User: How does a binder cover exposed strands where greasy side chains lie among charged and polar ones, without burying polar groups unpartnered? That is the problem on this CBM-cenC domain-containing protein from Haliscomenobacter.

Target: MKSNTVLLFALLMLGLACQKEAKTLGEFTFFNDFESQFGYNPNVALGKSHSGRAFFKLDANTEFSPAFIHQFKTIANRGFSKVKFTAYVLMPDPNNLGALVIQVWDPSNQPIKVEQKNFTAKEAGTNRWVELSLELPLAGLYTPENQIRCFVHNPGFQNFYVDDFTVEFVQ

Starting 64-residue minibinder: SDEKEVVDAELTHGGRRAFYHVDVTFKPDDTISPDLKGNADSSFAHSIAFLNYRLWVEYKARKQ

The predicted pose of the binder on its target:
């Protein structure tokens, strides 16, 4: 079962380069494997990525990953009960740390909801891709004009890598 | 179980100094959930992420 809405969003979302089959994404699921950004974003590198050949490098000059940023009305006309942000992270140093972040912003550019999951290489693993995820309840908590943002934070300005962002909205 | 604290915080980031008074929920899975009540603006979006990192580090230190 394919949804024209999911396929359209996948084509409009920069960085969702994997167009293998629409069946690999749910109707309100958005994916960024960074493959299409190679050559345009200087922090996208080739190598031993989680999927494909490209990944995004956080480093001493890079505090934040690229973000998924959308108003809810551009995603659907119906309400969602929650959102789940998933990322694969590779931390080469046992002292690496970071966070998954979900934010909701109102039209006046005020952040009205924040959920943040902090992680460390010591707890999650060093020198291997690990899956990390974070959920935010949404039911009754936003308007269609509100904007959601999902990204990875590098507060230590350290070298570590991210790949395969998934943002899933659950009705 | 979730733990809730009222936090007064001072943050300097990008040459800006700000004071926050926020209710924060700390969760067992290292998730932090501040209640901003419209006290922050877009100029502090990345500062909020950094504030949450600092609050989490301090919380973990108190729980040792």
């Amino acid at each position: 079962m394919k949804s024209n809405t999911v396929l359209l969003f996948a084509l409009l979302m920069l960085g969702l380069a994997c167009q293998k089959e629409a069946k690999t994404l749910g109707e309100f699921t958005f994916f960024n494997d960074f493959e299409s950004q190679f050559g345009y974003n200087p922090n996208v590198a080739l190598g031993k990525s989680h999927s494909g050949r490209a990944f995004f490098k956080l480093d001493a000059n890079t505090e934040f990953s690229p973000a998924f940023i959308h108003q809810f009305k551009t995603i659907a006309n119906r309400g969602f009960s929650k959102v789940k942000f998933t990322a694969y992270v590779l931390m080469p140093d046992p002292n690496n740390l970071g966070a998954l972040v979900i934010q909701v912003w109102d039209p006046s550019n005020q952040p009205i909801k924040v959920e943040q999951k902090n992680f460390t290489a010591k707890e999650a693993g060093t020198n291997r891709w690990v899956e990390l995820s974070l959920e935010l309840p949404l039911a009754g908590l936003y308007t269609p004009e509100n904007q959601i943002r999902c990204f990875v934070h590098n507060p230590g300005f350290q070298n570590f890598y991210v790949d395969d962002f998934t943002v899933e909205f659950v009705q | 179980s979730d733990e809730k604290e009222v936090v007064d915080a001072e943050l300097t980031h990008g040459g800006r100094r700000a004071f926050y008074h926020v209710d924060v929920t700390f969760k067992p899975d290292d998730t932090i959930s501040p209640d901003l009540k419209g006290n922050a603006d877009s100029s502090f979006a990345h500062s909020i992420a950094f504030l949450n990192y600092r609050l989490w580090v301090e919380y973990k230190a108190r729980k040792q």

Reply: We can compare each binder mutant with the running best, initially this starting design. Every structure and outcome here is predicted, and none is measured.

User: What is the predicted binding consequence of Thr31→Tyr, Ser33→Leu and Asp41→Gln?

Reply: Decline. Two small hydroxyl side chains in the binder's third strand become bulky, and a loop loses a negative charge. Neither design docks reliably, so contacts cannot explain it.

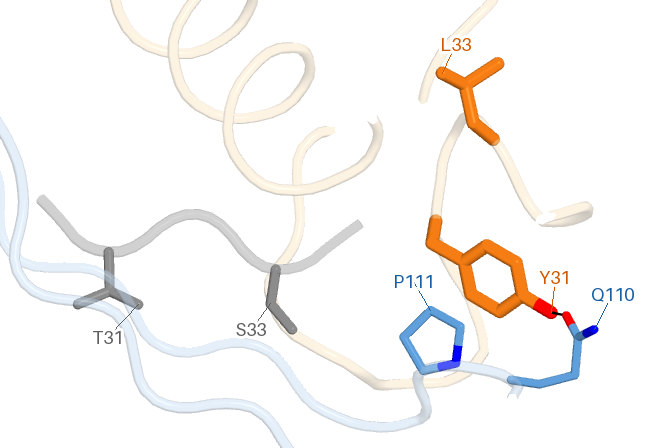
Thr31→Tyr and Ser33→Leu near target Gln110 and Pro111, with the old binder overlaid on the new pose, old side chains gray, new ones orange and target residues blue. In every panel, a dashed line is a polar contact in that particular model; the text counts only contacts that most of the models share.

User: Claim: the Lys27→Arg, Asp41→Asn and Ser42→Lys mutant is predicted to beat the running best. Agree or disagree?

Reply: Disagree; it is about equal. The binder's second strand keeps its charge and the loop becomes more positive, but the placement stays uncertain. The start is retained.

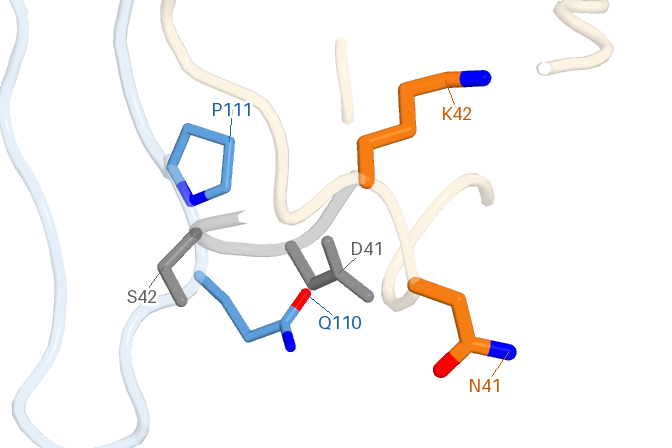
Ser42→Lys and Asp41→Asn, overlaid near target Gln110 and Pro111.

User: What would you anticipate from Pro34→Leu?

Reply: A decline in predicted binding. Leucine frees a backbone NH in the binder's third strand, but there is no dependable interface to interpret.

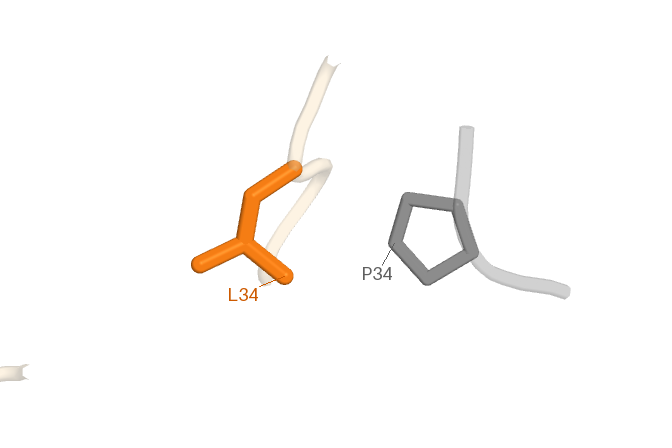
Pro34→Leu overlaid, with no target residue close enough to draw.

User: Does the Ile32→Asn, Asp41→Ser and Tyr53→Ile mutant gain or lose affinity?

Reply: It is predicted to lose affinity. The binder gives up a hydrophobic strand residue, a loop charge and a helix aromatic. With docking unresolved, none can be singled out.

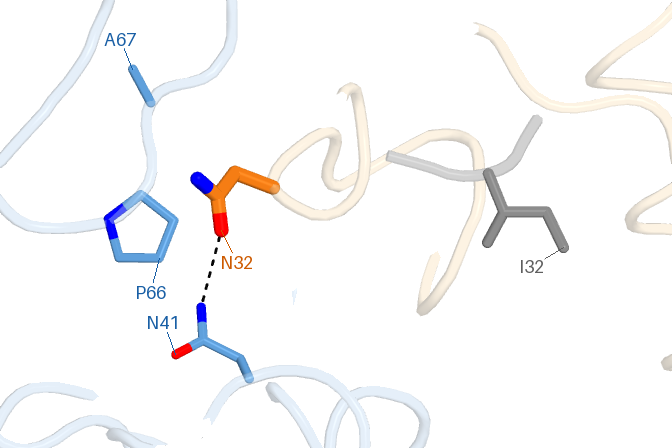
Ile32→Asn, overlaid near target Asn41, Pro66 and Ala67.

User: Does Lys60→Ile improve or worsen binding?

Reply: It worsens predicted binding. A branched hydrophobic residue replaces lysine late in the binder's helix. Isoleucine may suit that spot less well, though no trustworthy contacts support this.

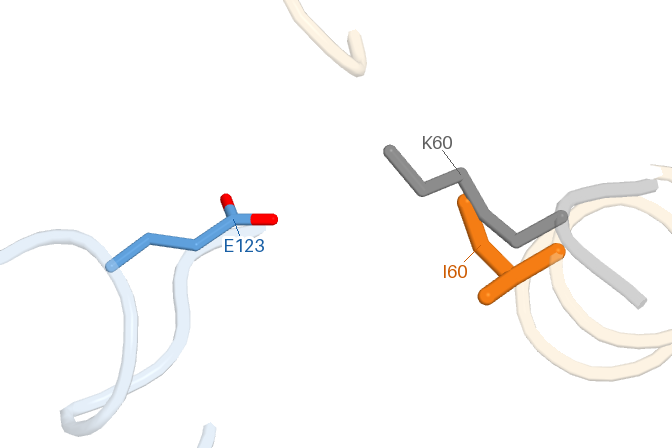
Lys60→Ile near target Glu123.

User: Give a verdict on the computed effect of Thr31→Lys, Pro34→Leu and Trp56→Tyr.

Reply: Decline. The binder's third strand gains a charge and loses proline, while a helix aromatic shrinks. No settled binding mode reveals which matters.

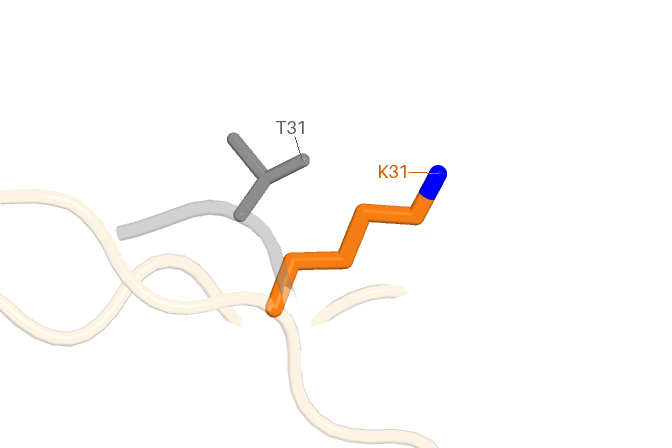
Thr31→Lys overlaid, with no target residue within drawing range.

User: Claim: Trp56→Gln binds better than the running best. Agree or disagree?

Reply: Disagree; it is predicted to bind worse. Losing a large aromatic surface from the helix may be costly, but neither design is placed firmly enough to tell.

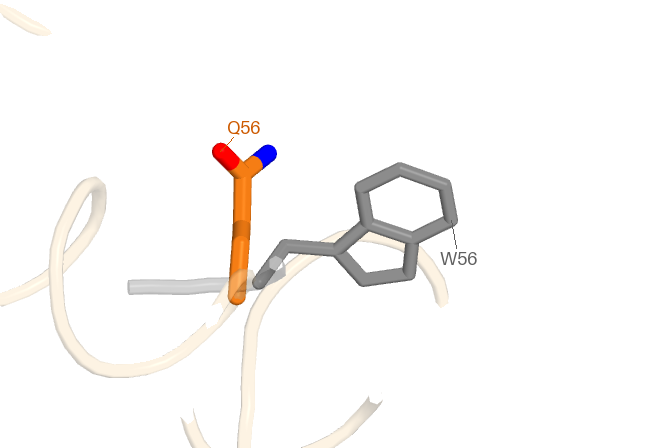
Trp56→Gln overlaid, with no target residue near enough to show.

User: What would you expect from Ala40→Tyr, Asp41→Phe and Ala45→Gln?

Reply: Weaker predicted binding. Two aromatics in the binder's loop and a longer polar side chain in its helix leave the docking undefined, and the cause unclear.

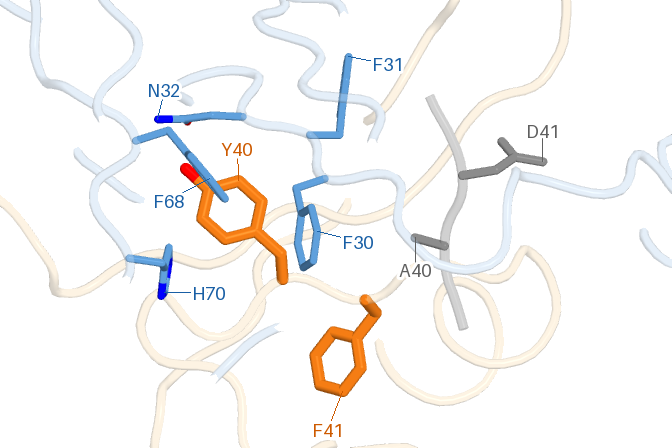
Ala40→Tyr and Asp41→Phe, overlaid near target Phe30, Phe31, Asn32, Phe68 and His70.

User: Does Thr31→Glu gain or lose affinity?

Reply: It loses computed affinity. Threonine favors strands, which might explain why every mutant replacing it here fares worse, but reliable contacts are lacking.

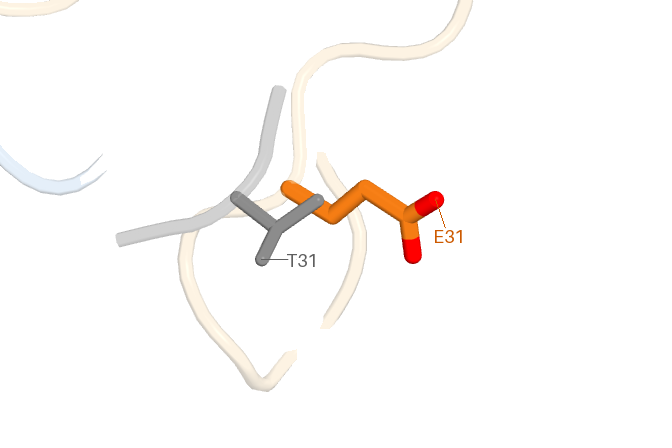
Thr31→Glu overlaid, with no target residue close enough to appear.

User: Do Lys27→Glu, Leu36→Gln and Ser42→Arg improve or worsen binding?

Reply: They worsen modelled binding. One strand residue reverses charge, another turns polar, and the loop gains a charge. Uncertain docking hides the cause. The start remains the running best.

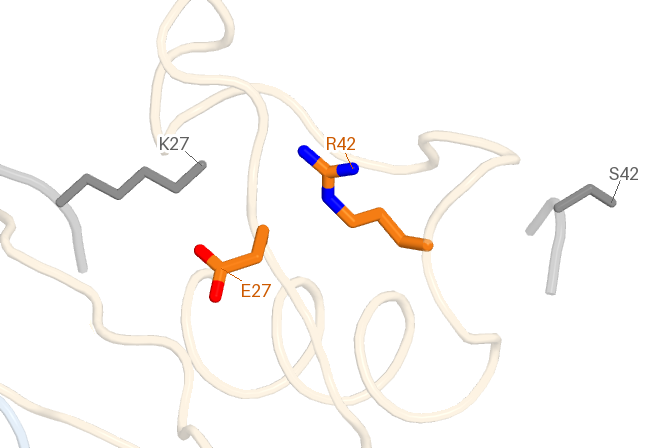
Ser42→Arg and Lys27→Glu overlaid, with no target residue in drawing range.

User: What is the predicted consequence of Asn52→Ala?

Reply: Improvement, and a large one. The binder now takes a well-defined position, with Ala52 in its helix resting against target Gln116. Alanine favors helices, and its methyl group may fit where a larger amide needing hydrogen-bond partners cannot. This mutant becomes the running best.

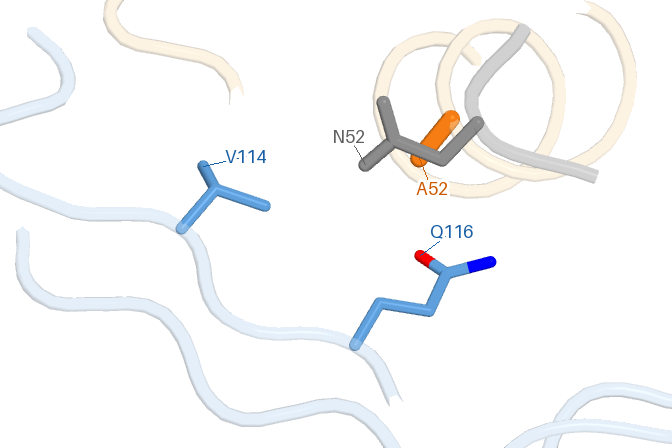
Asn52→Ala beside target Val114 and Gln116.

User: Claim: Phe50→Gln binds better than the running best. Agree or disagree?

Reply: Agree; it is predicted to bind better. In the binder's helix, Phe50 lies against target His153 and Pro155. Gln50 instead meets target Glu63 and Phe64, hydrogen-bonding to the glutamate, which suggests that a donor suits this acidic loop. Binder Ala40 also gains a backbone hydrogen bond with target Asn109. The mutation is carried forward.

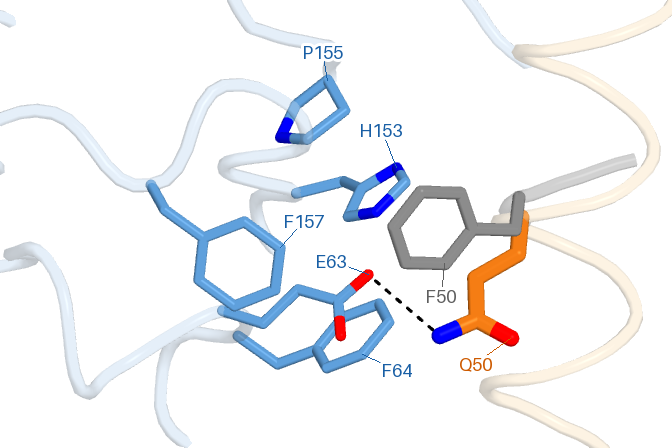
Phe50→Gln with target Glu63, Phe64, His153, Pro155 and Phe157.

User: What would you anticipate from Asp29→Tyr?

Reply: A large predicted decline. Binder Asp29, in a loop, only grazes target Lys117, yet with tyrosine the binder no longer docks convincingly. That faint contact explains little; aspartate may support the turn leading into the third strand.

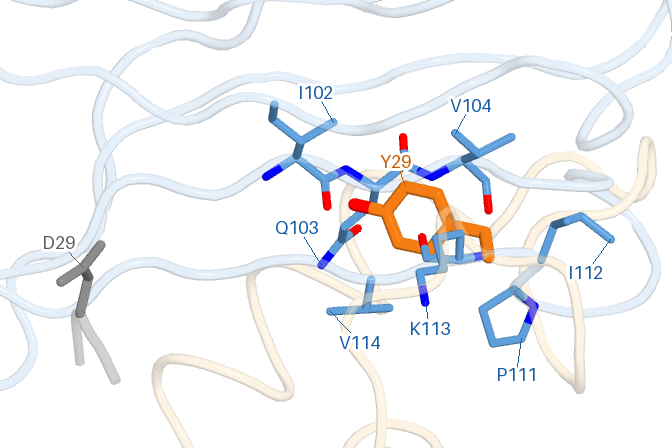
Asp29→Tyr overlaid on the earlier pose, with target residues including Gln103, Pro111, Lys113 and Val114.

User: Does the Lys27→Arg, Gly38→Tyr and Gln50→Leu mutant gain or lose affinity?

Reply: It loses a great deal of predicted affinity. Binder Arg27 preserves the salt bridge to target Glu115. Binder Gly38 brushes target Asn109 and Gln110, whereas tyrosine finds no lasting partner. Binder Leu50 leaves target Glu63 and Phe64 for His153, giving up a hydrogen bond.

Elsewhere, binder Ser42 loses target Trp105 and Arg149, and binder Ala40 loses its backbone bond. New contacts from binder His13 and Ala49, to target Glu63 and His153 respectively, apparently do not compensate. No single mutation can be blamed.

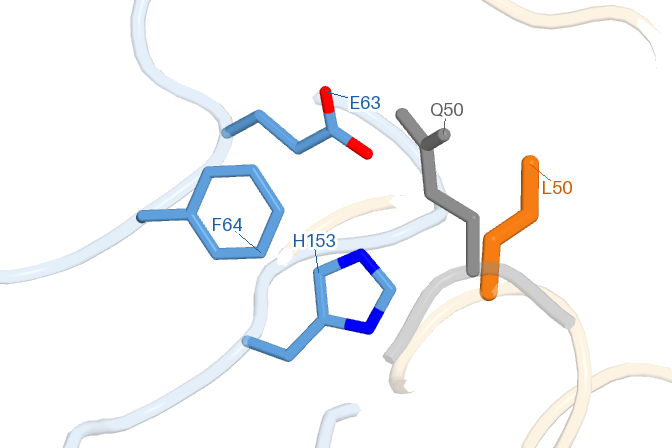
Gln50→Leu with target Glu63, Phe64 and His153.

User: Does Gln50→Arg improve or worsen binding?

Reply: Neither; the prediction is about neutral. Arginine still lies against target Glu63 and Phe64, with a salt bridge replacing the hydrogen bond, while binder Ala40 loses its bond to target Asn109. These changes may offset each other. The running best keeps glutamine.

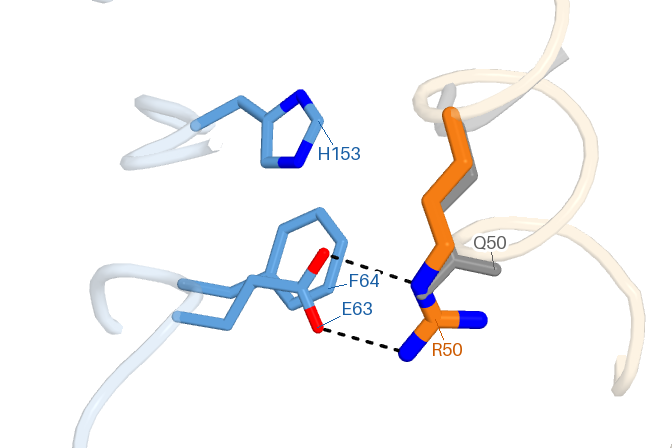
Gln50→Arg with target Glu63, Phe64 and His153.

User: Give a verdict on the modelled effect of Pro34→Val, Ala45→Gly and Ile48→Lys.

Reply: Decline. Strand pairing grows, as binder Val34 and Leu36 form backbone hydrogen bonds with target Val114 and Ile112, but the mutated helix positions lose contact. Binder Ala45 nestles against target Trp105 and Arg149 and bonds through its backbone to Gln103; glycine merely skims the tryptophan. Binder Ile48 covers target Trp105, Pro111 and Val114; lysine keeps only the proline. Binder Thr31, Ala40 and Ser42 also lose contacts. Lost hydrophobic packing plausibly outweighs the pairing, though the mutations are not separated.

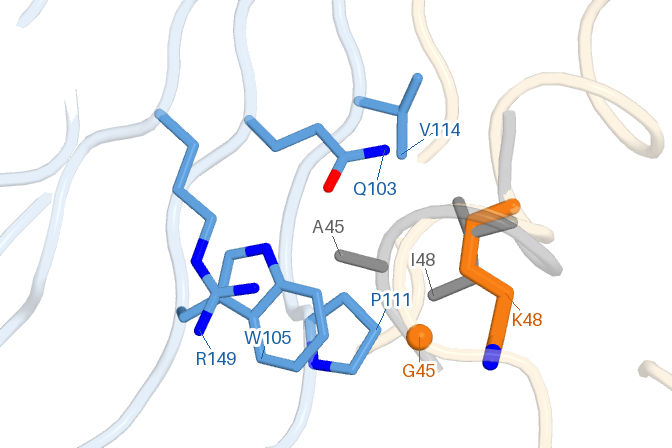
Ile48→Lys and Ala45→Gly with target Gln103, Trp105, Pro111, Val114 and Arg149.

User: What would you expect from Tyr20→Leu, Pro34→Leu and Gln50→Arg?

Reply: An improvement in predicted binding, and all three are kept. Binder Leu20, in the second strand, touches target Pro111 as tyrosine does. Binder Leu34 stays against target Val114 and adds a backbone hydrogen bond to it, while binder Arg50 forms the salt bridge with target Glu63. Binder Asp35 gains a salt bridge to target Lys113, and binder Leu36 a backbone bond to target Ile112. Binder Ala40 and Ile48 lose target Asn109 and Val114, respectively.

Proline lacks a backbone NH, so replacing it probably extends strand pairing. Still, no mutation earns sole credit: alone, Pro34→Leu worsens the poorly docked start and Gln50→Arg is neutral.

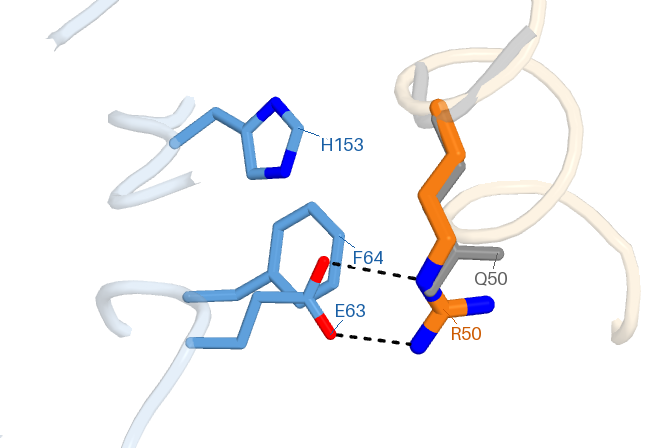
Gln50→Arg beside target Glu63, Phe64 and His153.

User: Which design comes out best, and what does this target want?

Reply: The best carries Tyr20→Leu, Pro34→Leu, Phe50→Arg and Asn52→Ala, and is predicted to bind far better than the start.

Its sequence: SDEKEVVDAELTHGGRRAFLHVDVTFKPDDTISLDLKGNADSSFAHSIARLAYRLWVEYKARKQ

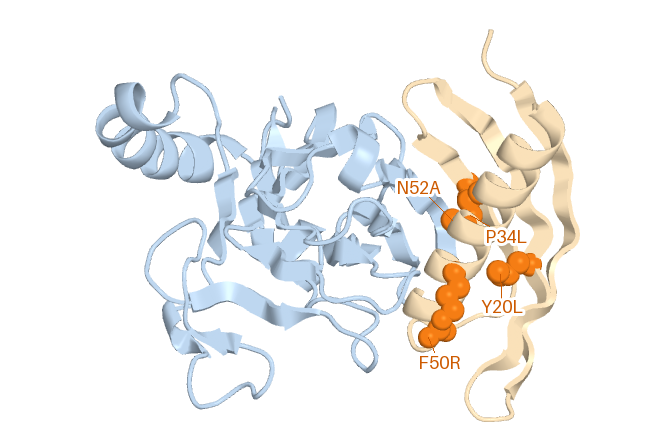
The final complex, with the target pale blue, the binder pale orange and side chains that differ from the start as orange spheres.

The predictions favor backbone pairing from binder Asp30, Ile32, Leu34 and Leu36 to target Asn118, Gln116, Val114 and Ile112. Complementary charges flank it, with binder Lys27 meeting target Glu115 and binder Asp35 meeting target Lys113.

On the binder's helix, they favor small alanine at 52 and a hydrogen-bond donor at 50, glutamine or arginine, facing target Glu63. Nonpolar binder Ala45 and Ile48 cover target Trp105, helped by binder Ser42, which also hydrogen-bonds to target Arg149. Binder His46 and Ala49 cover target Phe64 and Phe151, while the binder's aromatic Tyr53 and Trp56 rest on target His153 and Asn118.

In the binder, the predictions argue against asparagine at 52, tyrosine at 29 and, less firmly, greasy side chains at 50. Glycine at 45 and lysine at 48 also look unfavorable, although that evidence comes from a combined mutant.